Interviewer: How does a binder grip a surface where exposed arginines surround a histidine and a small, partly nonpolar patch? That is the problem at this site on a Nudix hydrolase from Alcanivorax.

The target sequence is: MSNHEPVLLVSRHNHPRGSCQRGRMQRQRLIHRASYVVVQDLAGRVCVQKRADDKHFYPGGWDLAAGGVMRPDESPAANLSRELFEELGVQRHFRRWQWFWFANPHHRVWGALARVTVCPRAVSLSDEVVAVDWLPARQALALENATPDTRVALSLLLASRR

The starting minibinder, 89 residues long, is: NDDDIEDLVEDGLVASDDLQVIIQELVYTNKGDKEAKKVLEKLEKEFKKEKKKAYKAAKEKDYKGFLKHFIKLIIIVLKAFIYLLKKNQ

The two are predicted to dock like this:
């Protein structure tokens, strides 16, 4: 989580454009890639993850998907697997994802969106995740303090139910 | 044809993960039955160990080894279902 950690930069059209330190990406609002894994149980409830109160962005908010920023030498499949395991302790292999664009005053990102089903008892929280809850998808979307990018991710997933 | 085999193995890894969810759910739904929980947890541990071998075989491009381990994963899940069917008679 260091501001010195290298991150992948991409164009507005999602083409790789080199790398920089994470801190520079955040300060200059540079376009990067991140994973968005919507985690569900067999009943279709969504795993929502509570953010720490000391986070720079959206302290104490809820993430509706697990994930993180992609490194320059990391494939989207590898990042989806690594971030899911680091946050929730679940080992999954990813083969497919959909790309979506997200931008607000703080961030510009190409998100790799995937969905997995897990057994809730298999989840093991990292220090980065304060708590989890399992909510029906509509209740997750209604959370007042849900992070705006993961809200978009979950909305897109529900709309693309094929 | 090498691309076809790699695609099959990649799908097999996803399927291995999905099979794991099934056995984890069987342990959870039977947690109130001490005997069933003990049997199913043993099978789940066997599943976890075998899945690691399947992942290793895939990483090493040992496709015959991957298939062998994947078949064992299916057998473990079948053992769990057969046990539960017999217990419910």
């Amino acid at each position: 989580m260091s501001n010195h950690e290298p991150v992948l930069l991409v164009s507005r059209h999602n083409h790789p454009r080199g790398s920089c330190q994470r801190g520079r990406m955040q300060r200059q609002r540079l376009i990067h890639r991140a994973s968005y894994v919507v985690v569900q149980d067999l009943a279709g409830r969504v795993c929502v993850q509570k953010r720490a109160d000391d986070k720079h962005f959206y302290p104490g908010g809820w993430d509706l998907a697990a994930g993180g920023v992609m490194r320059p030498d990391e494939s989207p499949a590898a990042n989806l697997s690594r971030e899911l395991f680091e946050e929730l302790g679940v080992q999954r292999h990813f083969r497919r994802w959909q790309w979506f664009w997200f931008a607000n005053p703080h961030h510009r990102v190409w998100g790799a969106l995937a969905r997995v089903t897990v057994c809730p008892r298999a989840v093991s929280l990292s220090d980065e995740v304060v708590a989890v809850d399992w909510l029906p998808a509509r209740q997750a979307l209604a959370l007042e303090n849900a992070t705006p990018d993961t809200r978009v991710a979950l909305s897109l997933l529900l709309a693309s139910r094929r | 044809n090498d691309d076809d085999i790699e695609d099959l193995v990649e799908d097999g890894l996803v399927a291995s993960d999905d099979l794991q969810v099934i056995i984890q759910e069987l342990v959870y739904t039977n947690k109130g039955d001490k005997e069933a929980k003990k049997v199913l947890e043993k099978l789940e541990k066997e599943f976890k160990k075998e899945k690691k071998k399947a992942y290793k075989a895939a990483k090493e491009k040992d496709y015959k080894g991957f298939l062998k381990h994947f078949i064992k994963l299916i057998i473990i899940v079948l053992k769990a279902f057969i046990y539960l069917l017999k217990k419910n008679q």

Designer: Every structure and binding effect here comes from computational prediction, not laboratory measurement. The binder lays its first helix along the site, with help from its second. Each step mutates the incumbent, the best binder so far.

Interviewer: Take aspartate 18 to serine with lysine 51 to glutamate. Asp18 forms a salt bridge with target Arg92, while Lys51 grazes target Gln91. Stronger or weaker?

Designer: Far weaker, by prediction. The binder shifts, Ser18 only brushes target Leu42 and Thr117, and Glu51 has no lasting partner. Losing the salt bridge may contribute, though neither mutation is tested alone.

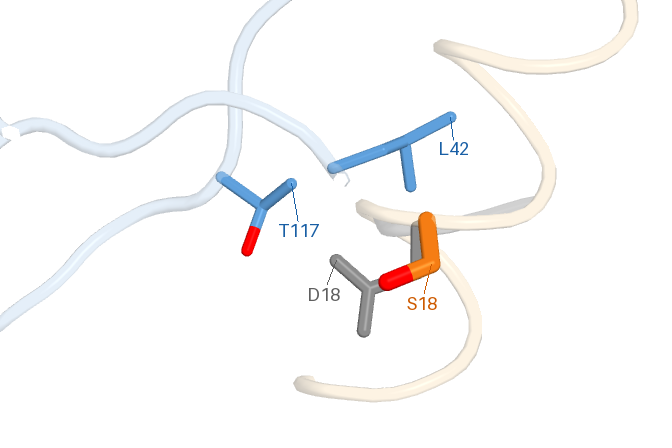
Aspartate 18 to serine, old binder overlaid on the new pose, with the old side chain gray, the new orange, and target Leu42 and Thr117 blue. These views use one predicted model apiece and draw its polar contacts as dashes; the text goes by what most predictions agree on, which may be fewer bonds.

Interviewer: Leucine 13 to aspartate comes with glutamate 25 to isoleucine. The originals rest against target His93 and Leu42, respectively. Does this variant bind less well?

Designer: Yes, it is predicted to bind much less well, and it has no reliable placement. Swapping nonpolar and charged side chains could hurt at either position.

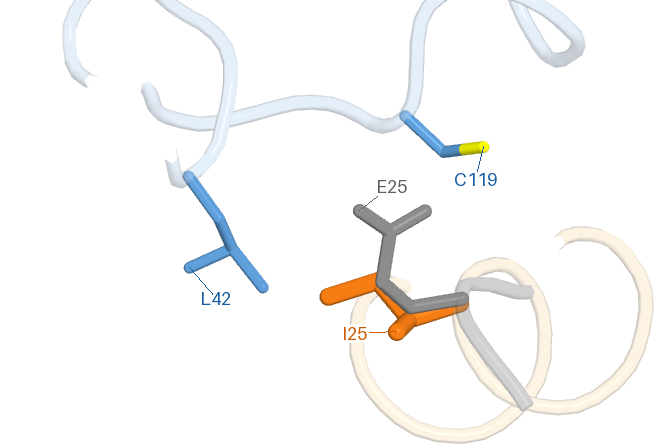
Glutamate 25 to isoleucine, with target Leu42 and Cys119.

Interviewer: Suppose the incumbent acquires aspartate 11 to tryptophan and aspartate 17 to tyrosine. Asp11 pairs with target Arg95; Asp17 pairs with target Arg92 and hydrogen-bonds to the target's His93 backbone. Which way would binding move?

Designer: Sharply downward, the model predicts, with no dependable docking. Bulky aromatic rings probably cannot replace small carboxylates beside these arginines.

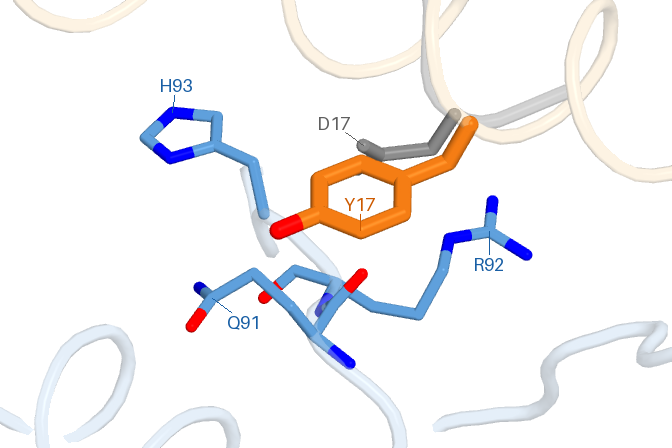
Aspartate 17 to tyrosine, overlaid on the earlier pose, with target Gln91, Arg92 and His93.

Interviewer: Glutamine 24 to arginine changes a residue lying against target Cys119. Gain, loss or neutral?

Designer: A large predicted loss, leaving the binder's position uncertain. A long, positive side chain may be unwelcome near target Arg121.

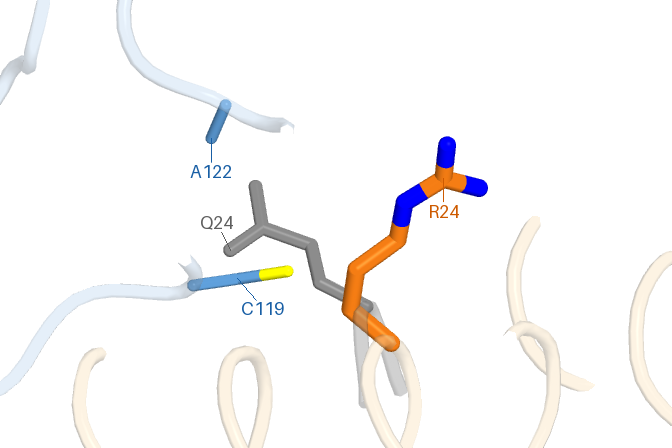
Glutamine 24 to arginine, with target Cys119 and Ala122.

Interviewer: What is glutamine 24 to glutamate likely to do at that same contact?

Designer: Little is expected to change, so the incumbent stays. Glu24 still touches target Cys119, plausibly because it keeps glutamine's shape. Elsewhere, target Arg92 loses its salt bridges to binder Asp17 and Asp18 and sits near binder Lys51. The contacts don't explain why that costs nothing.

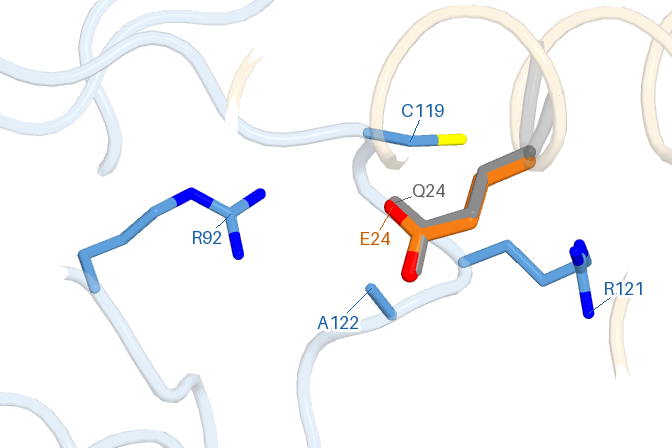
Glutamine 24 to glutamate, with target Arg92, Cys119, Arg121 and Ala122.

Interviewer: And glutamine 24 to histidine, again beside target Cys119: stronger or weaker?

Designer: Much weaker in the prediction, with no trustworthy arrangement. Perhaps a rigid ring cannot fit where flexible glutamine and glutamate do.

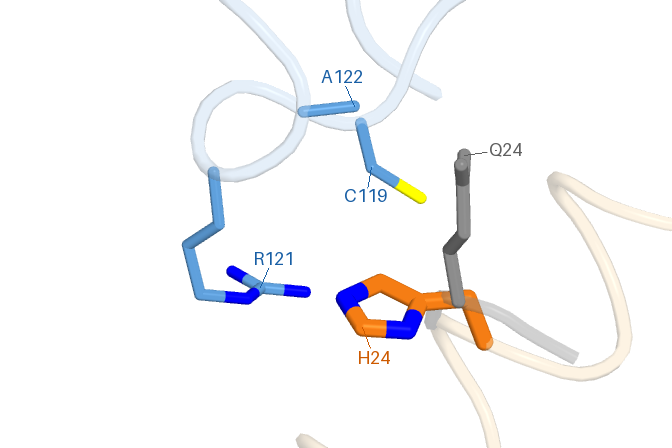
Glutamine 24 to histidine, with target Cys119, Arg121 and Ala122.

Interviewer: This step combines glutamate 10 to glutamine with lysine 48 to asparagine. Glu10 hydrogen-bonds to target His93 and touches target Arg95; Lys48, on the second helix, has no regular partner. Does binding suffer?

Designer: No, predicted binding improves, and both mutations enter the incumbent. Gln10 keeps the hydrogen bond and the Arg95 contact, suggesting that a neutral amide suffices there. Asn48 stays unengaged. The contacts leave the gain unexplained.

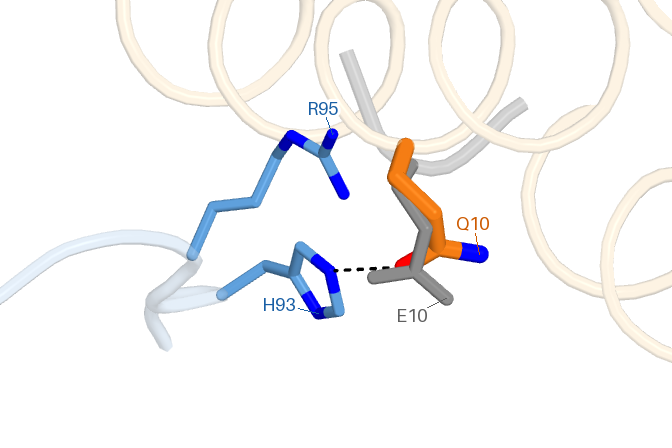
Glutamate 10 to glutamine, with target His93 and Arg95.

Interviewer: On the second helix, Tyr55 leans on target His93. Where would tyrosine 55 to glutamine move binding?

Designer: Probably nowhere; the prediction stays flat and tyrosine is retained. Gln55 still touches that histidine, which trades a hydrogen bond with binder Gln10 for one with binder Asp17. The aromatic ring seems dispensable.

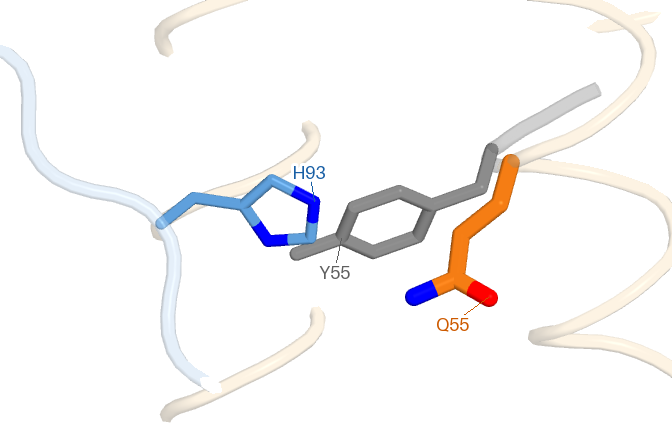
Tyrosine 55 to glutamine, with target His93.

Interviewer: Asp7 lies against target Arg95 in a salt bridge. How would you label aspartate 7 to glutamate?

Designer: Neutral, as computed, and not kept. The longer acid preserves that bridge, so charge may matter more than reach here. Binder Val14 gains contact with Arg95, while binder Asp11 loses a bridge to target Arg96.

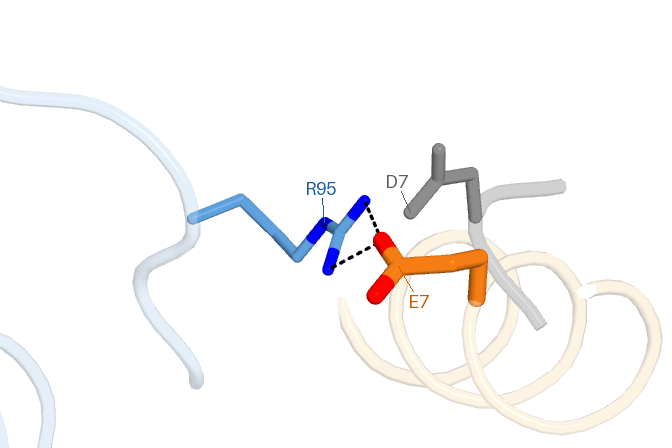
Aspartate 7 to glutamate, with target Arg95.

Interviewer: What are glutamine 10 to phenylalanine and tyrosine 55 to phenylalanine likely to do together? Both originals meet target His93, Gln10 through a hydrogen bond.

Designer: They are expected to diminish binding greatly. Phe10 lies against target Phe94 and Arg95, Phe55 still touches His93, and binder Asp11 loses its bridge to target Arg96. Bulk at position 10 is a plausible cause, since replacing Tyr55 with glutamine is tolerated, but it isn't isolated.

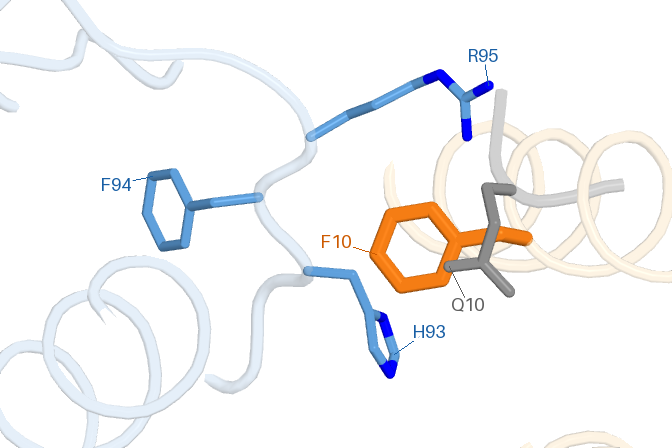
Glutamine 10 to phenylalanine, with target His93, Phe94 and Arg95.

Interviewer: Consider glutamine 24 to methionine with tyrosine 55 to glutamate. Gln24 touches target Cys119 and has a backbone hydrogen bond to target Arg121; Tyr55 meets target His93. Stronger or weaker?

Designer: Stronger, by prediction, and both carry forward. Met24 keeps those interactions and also nestles against Arg121. Glu55 stays against His93, whose hydrogen bond passes from binder Gln10 to Asp17. Flexible, nonpolar methionine may suit the cysteine, and an acid may suit this positive site, but the credit cannot be divided.

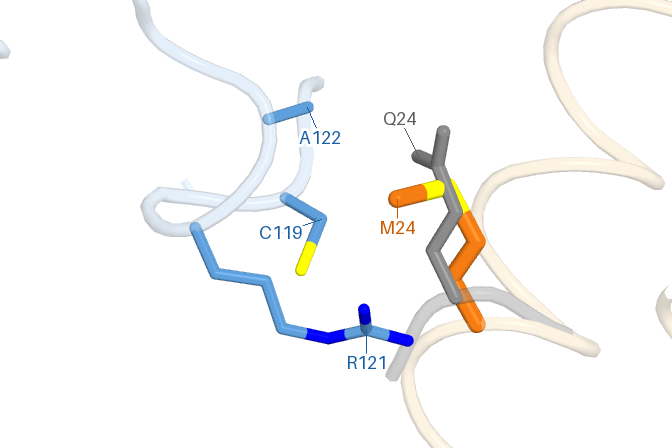
Glutamine 24 to methionine, with target Cys119, Arg121 and Ala122.

Interviewer: Now aspartate 11 to glutamine and leucine 13 to phenylalanine. Asp11 bridges target Arg95 and Arg96, and Leu13 touches target His93. Does this bind less well than the incumbent?

Designer: Yes, less well in the model. Gln11 touches Arg95 but forms no salt bridges. Phe13 meets His93, which loses contact with binder Glu55. The missing charge could be responsible, as could the larger ring.

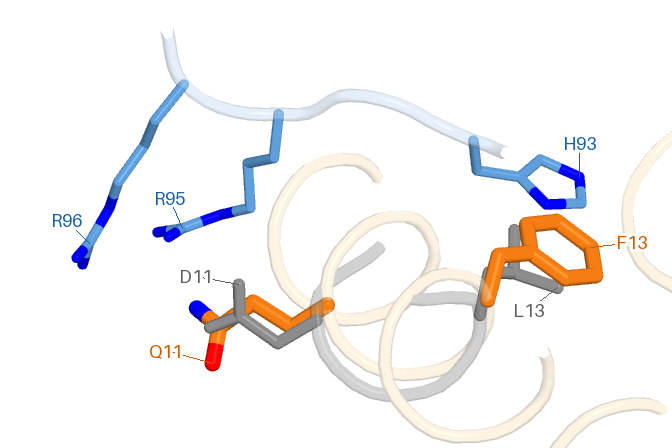
Aspartate 11 to glutamine and leucine 13 to phenylalanine, with target His93, Arg95 and Arg96.

Interviewer: Val27 skims target Arg121, and Glu44, on the second helix, forms a salt bridge with it. With valine 27 to tyrosine and glutamate 44 to serine, which way does binding go?

Designer: Steeply downward, the prediction says. Neither new residue holds a contact, and binder Lys31 ends up near Arg121. Attraction may be giving way to repulsion.

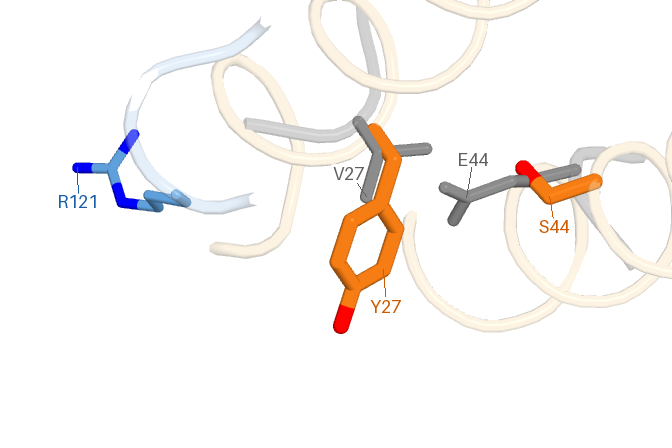
Glutamate 44 to serine and valine 27 to tyrosine, with target Arg121.

Interviewer: Label glutamate 25 to valine with glutamate 44 to tryptophan. Glu25 rests on target Leu42, and Glu44 pairs with target Arg121.

Designer: A large computed loss. Val25 still reaches Leu42, but Trp44 finds no stable partner. The binder shifts, breaking bridges from its Asp11 and Asp17 to target Arg96 and Arg92. Acids near Arg121 may help position the whole helix.

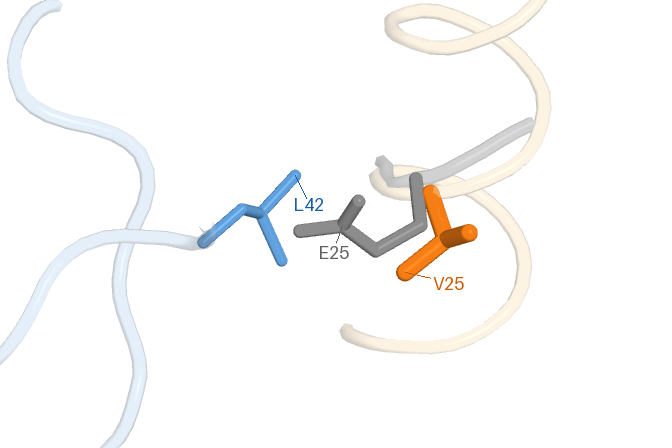
Glutamate 25 to valine, old binder overlaid on the new pose, with target Leu42.

Interviewer: Glu6, early in the first helix, has no persistent target contact. What is glutamate 6 to lysine likely to do?

Designer: Likely enhance binding, according to the model, so it joins the incumbent. Lys6 has no persistent contact either, but binder Gln10 gains a hydrogen bond to the target's Phe94 backbone. The benefit seems indirect, perhaps from easing repulsion within a very acidic helix.

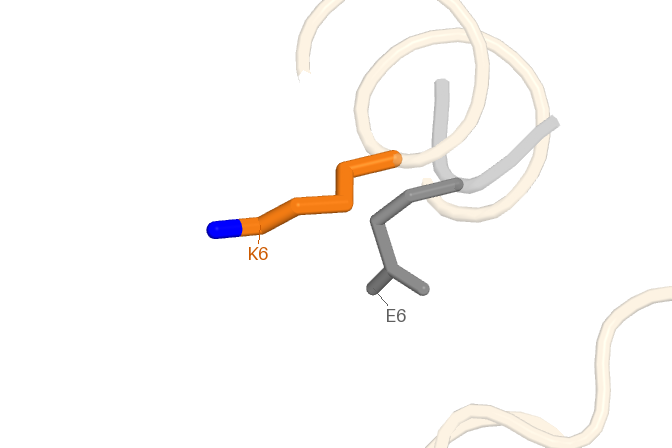
Glutamate 6 to lysine, with no target residue close enough to draw.

Interviewer: Take valine 14 to isoleucine with methionine 24 to glutamine. Val14 touches target His93 and Phe94, and Met24 touches target Cys119. Stronger or weaker?

Designer: Neither; predicted binding is comparable, and the incumbent stands. Ile14 additionally reaches target Arg95, while Gln24 keeps the cysteine contact and makes a backbone hydrogen bond to target Arg121. Methionine appears replaceable, though the mutations might offset each other.

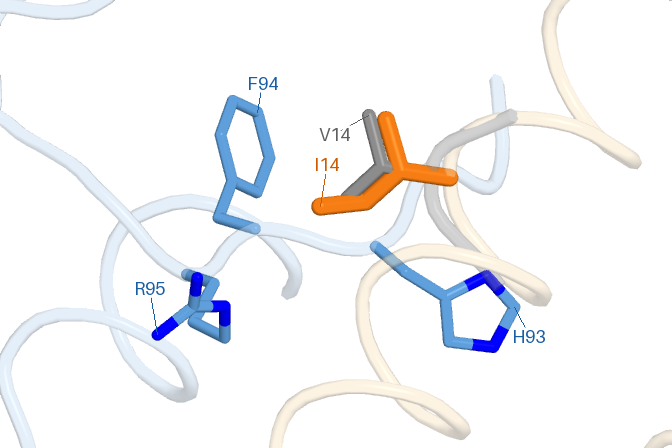
Valine 14 to isoleucine, with target His93, Phe94 and Arg95.

Interviewer: Asp17 bridges target Arg92 and hydrogen-bonds to the backbone and side chain of target His93. Does aspartate 17 to alanine weaken binding?

Designer: Yes, severely in the prediction, and no convincing placement remains. A methyl group can make none of those polar interactions, which suggests Asp17 is an anchor.

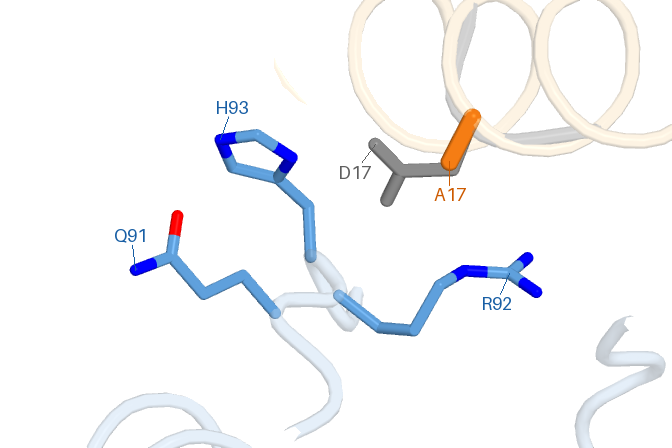
Aspartate 17 to alanine, overlaid on the earlier pose, with target Gln91, Arg92 and His93.

Interviewer: Glu25 touches target Leu42 and pairs with target Arg121. Where would glutamate 25 to arginine send binding?

Designer: Far downward, as modelled. Arg25 keeps the leucine contact but loses the salt bridge, and the binder shifts, also losing bridges from its Asp11 and Asp17 to target Arg96 and Arg92. Repulsion from Arg121 is a likely reason.

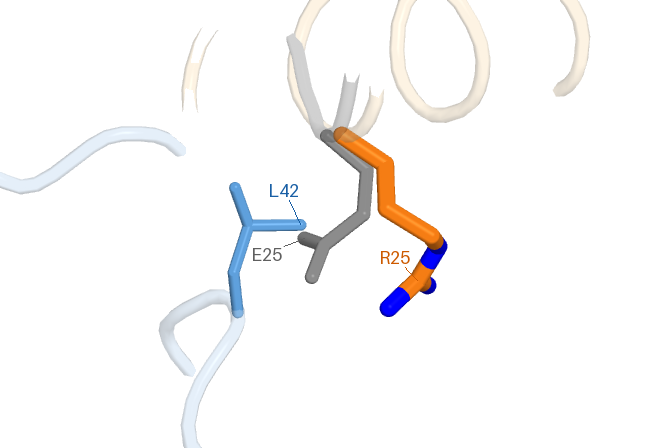
Glutamate 25 to arginine, old binder overlaid on the new pose, with target Leu42.

Interviewer: Which design comes out best overall?

Designer: The one carrying Lys6, Gln10, Met24, Asn48 and Glu55. It is predicted to bind far better than the start, with a confidently modelled interface.

Its sequence is: NDDDIKDLVQDGLVASDDLQVIIMELVYTNKGDKEAKKVLEKLEKEFNKEKKKAEKAAKEKDYKGFLKHFIKLIIIVLKAFIYLLKKNQ

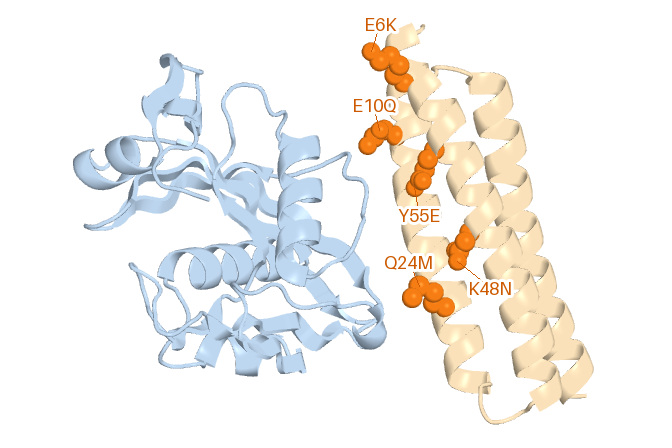
The final complex, target pale blue and binder pale orange, with side chains that differ from the start as orange spheres.

Interviewer: So what does this target want from a binder?

Designer: The predictions favor a helix that presents acids to the target's arginines: Asp7 and Asp11 toward Arg95 and Arg96, Asp17 and Asp18 toward Arg92, and Glu25 toward Arg121, perhaps supported by Glu44 on the second helix. Single mutations make the clearest case for Glu25 and for Asp17, which also holds target His93.

Between the charges, they favor nonpolar contact: binder Leu13 and Val14 against target His93, Val21 on the target's Leu42 and Val118 patch, and Tyr28 along target Arg121, although positions 21 and 28 go untested. Binder position 24 suits a flexible, medium-length side chain, position 10 suits glutamine, and position 55 needs no ring. Lysine is favored at position 6, outside direct contact.

They argue against arginine at 24 or 25, histidine at 24, and removing Asp17's carboxylate. Less certainly, because those mutations come in pairs, they also discourage replacing polar interface residues with bulky aromatics.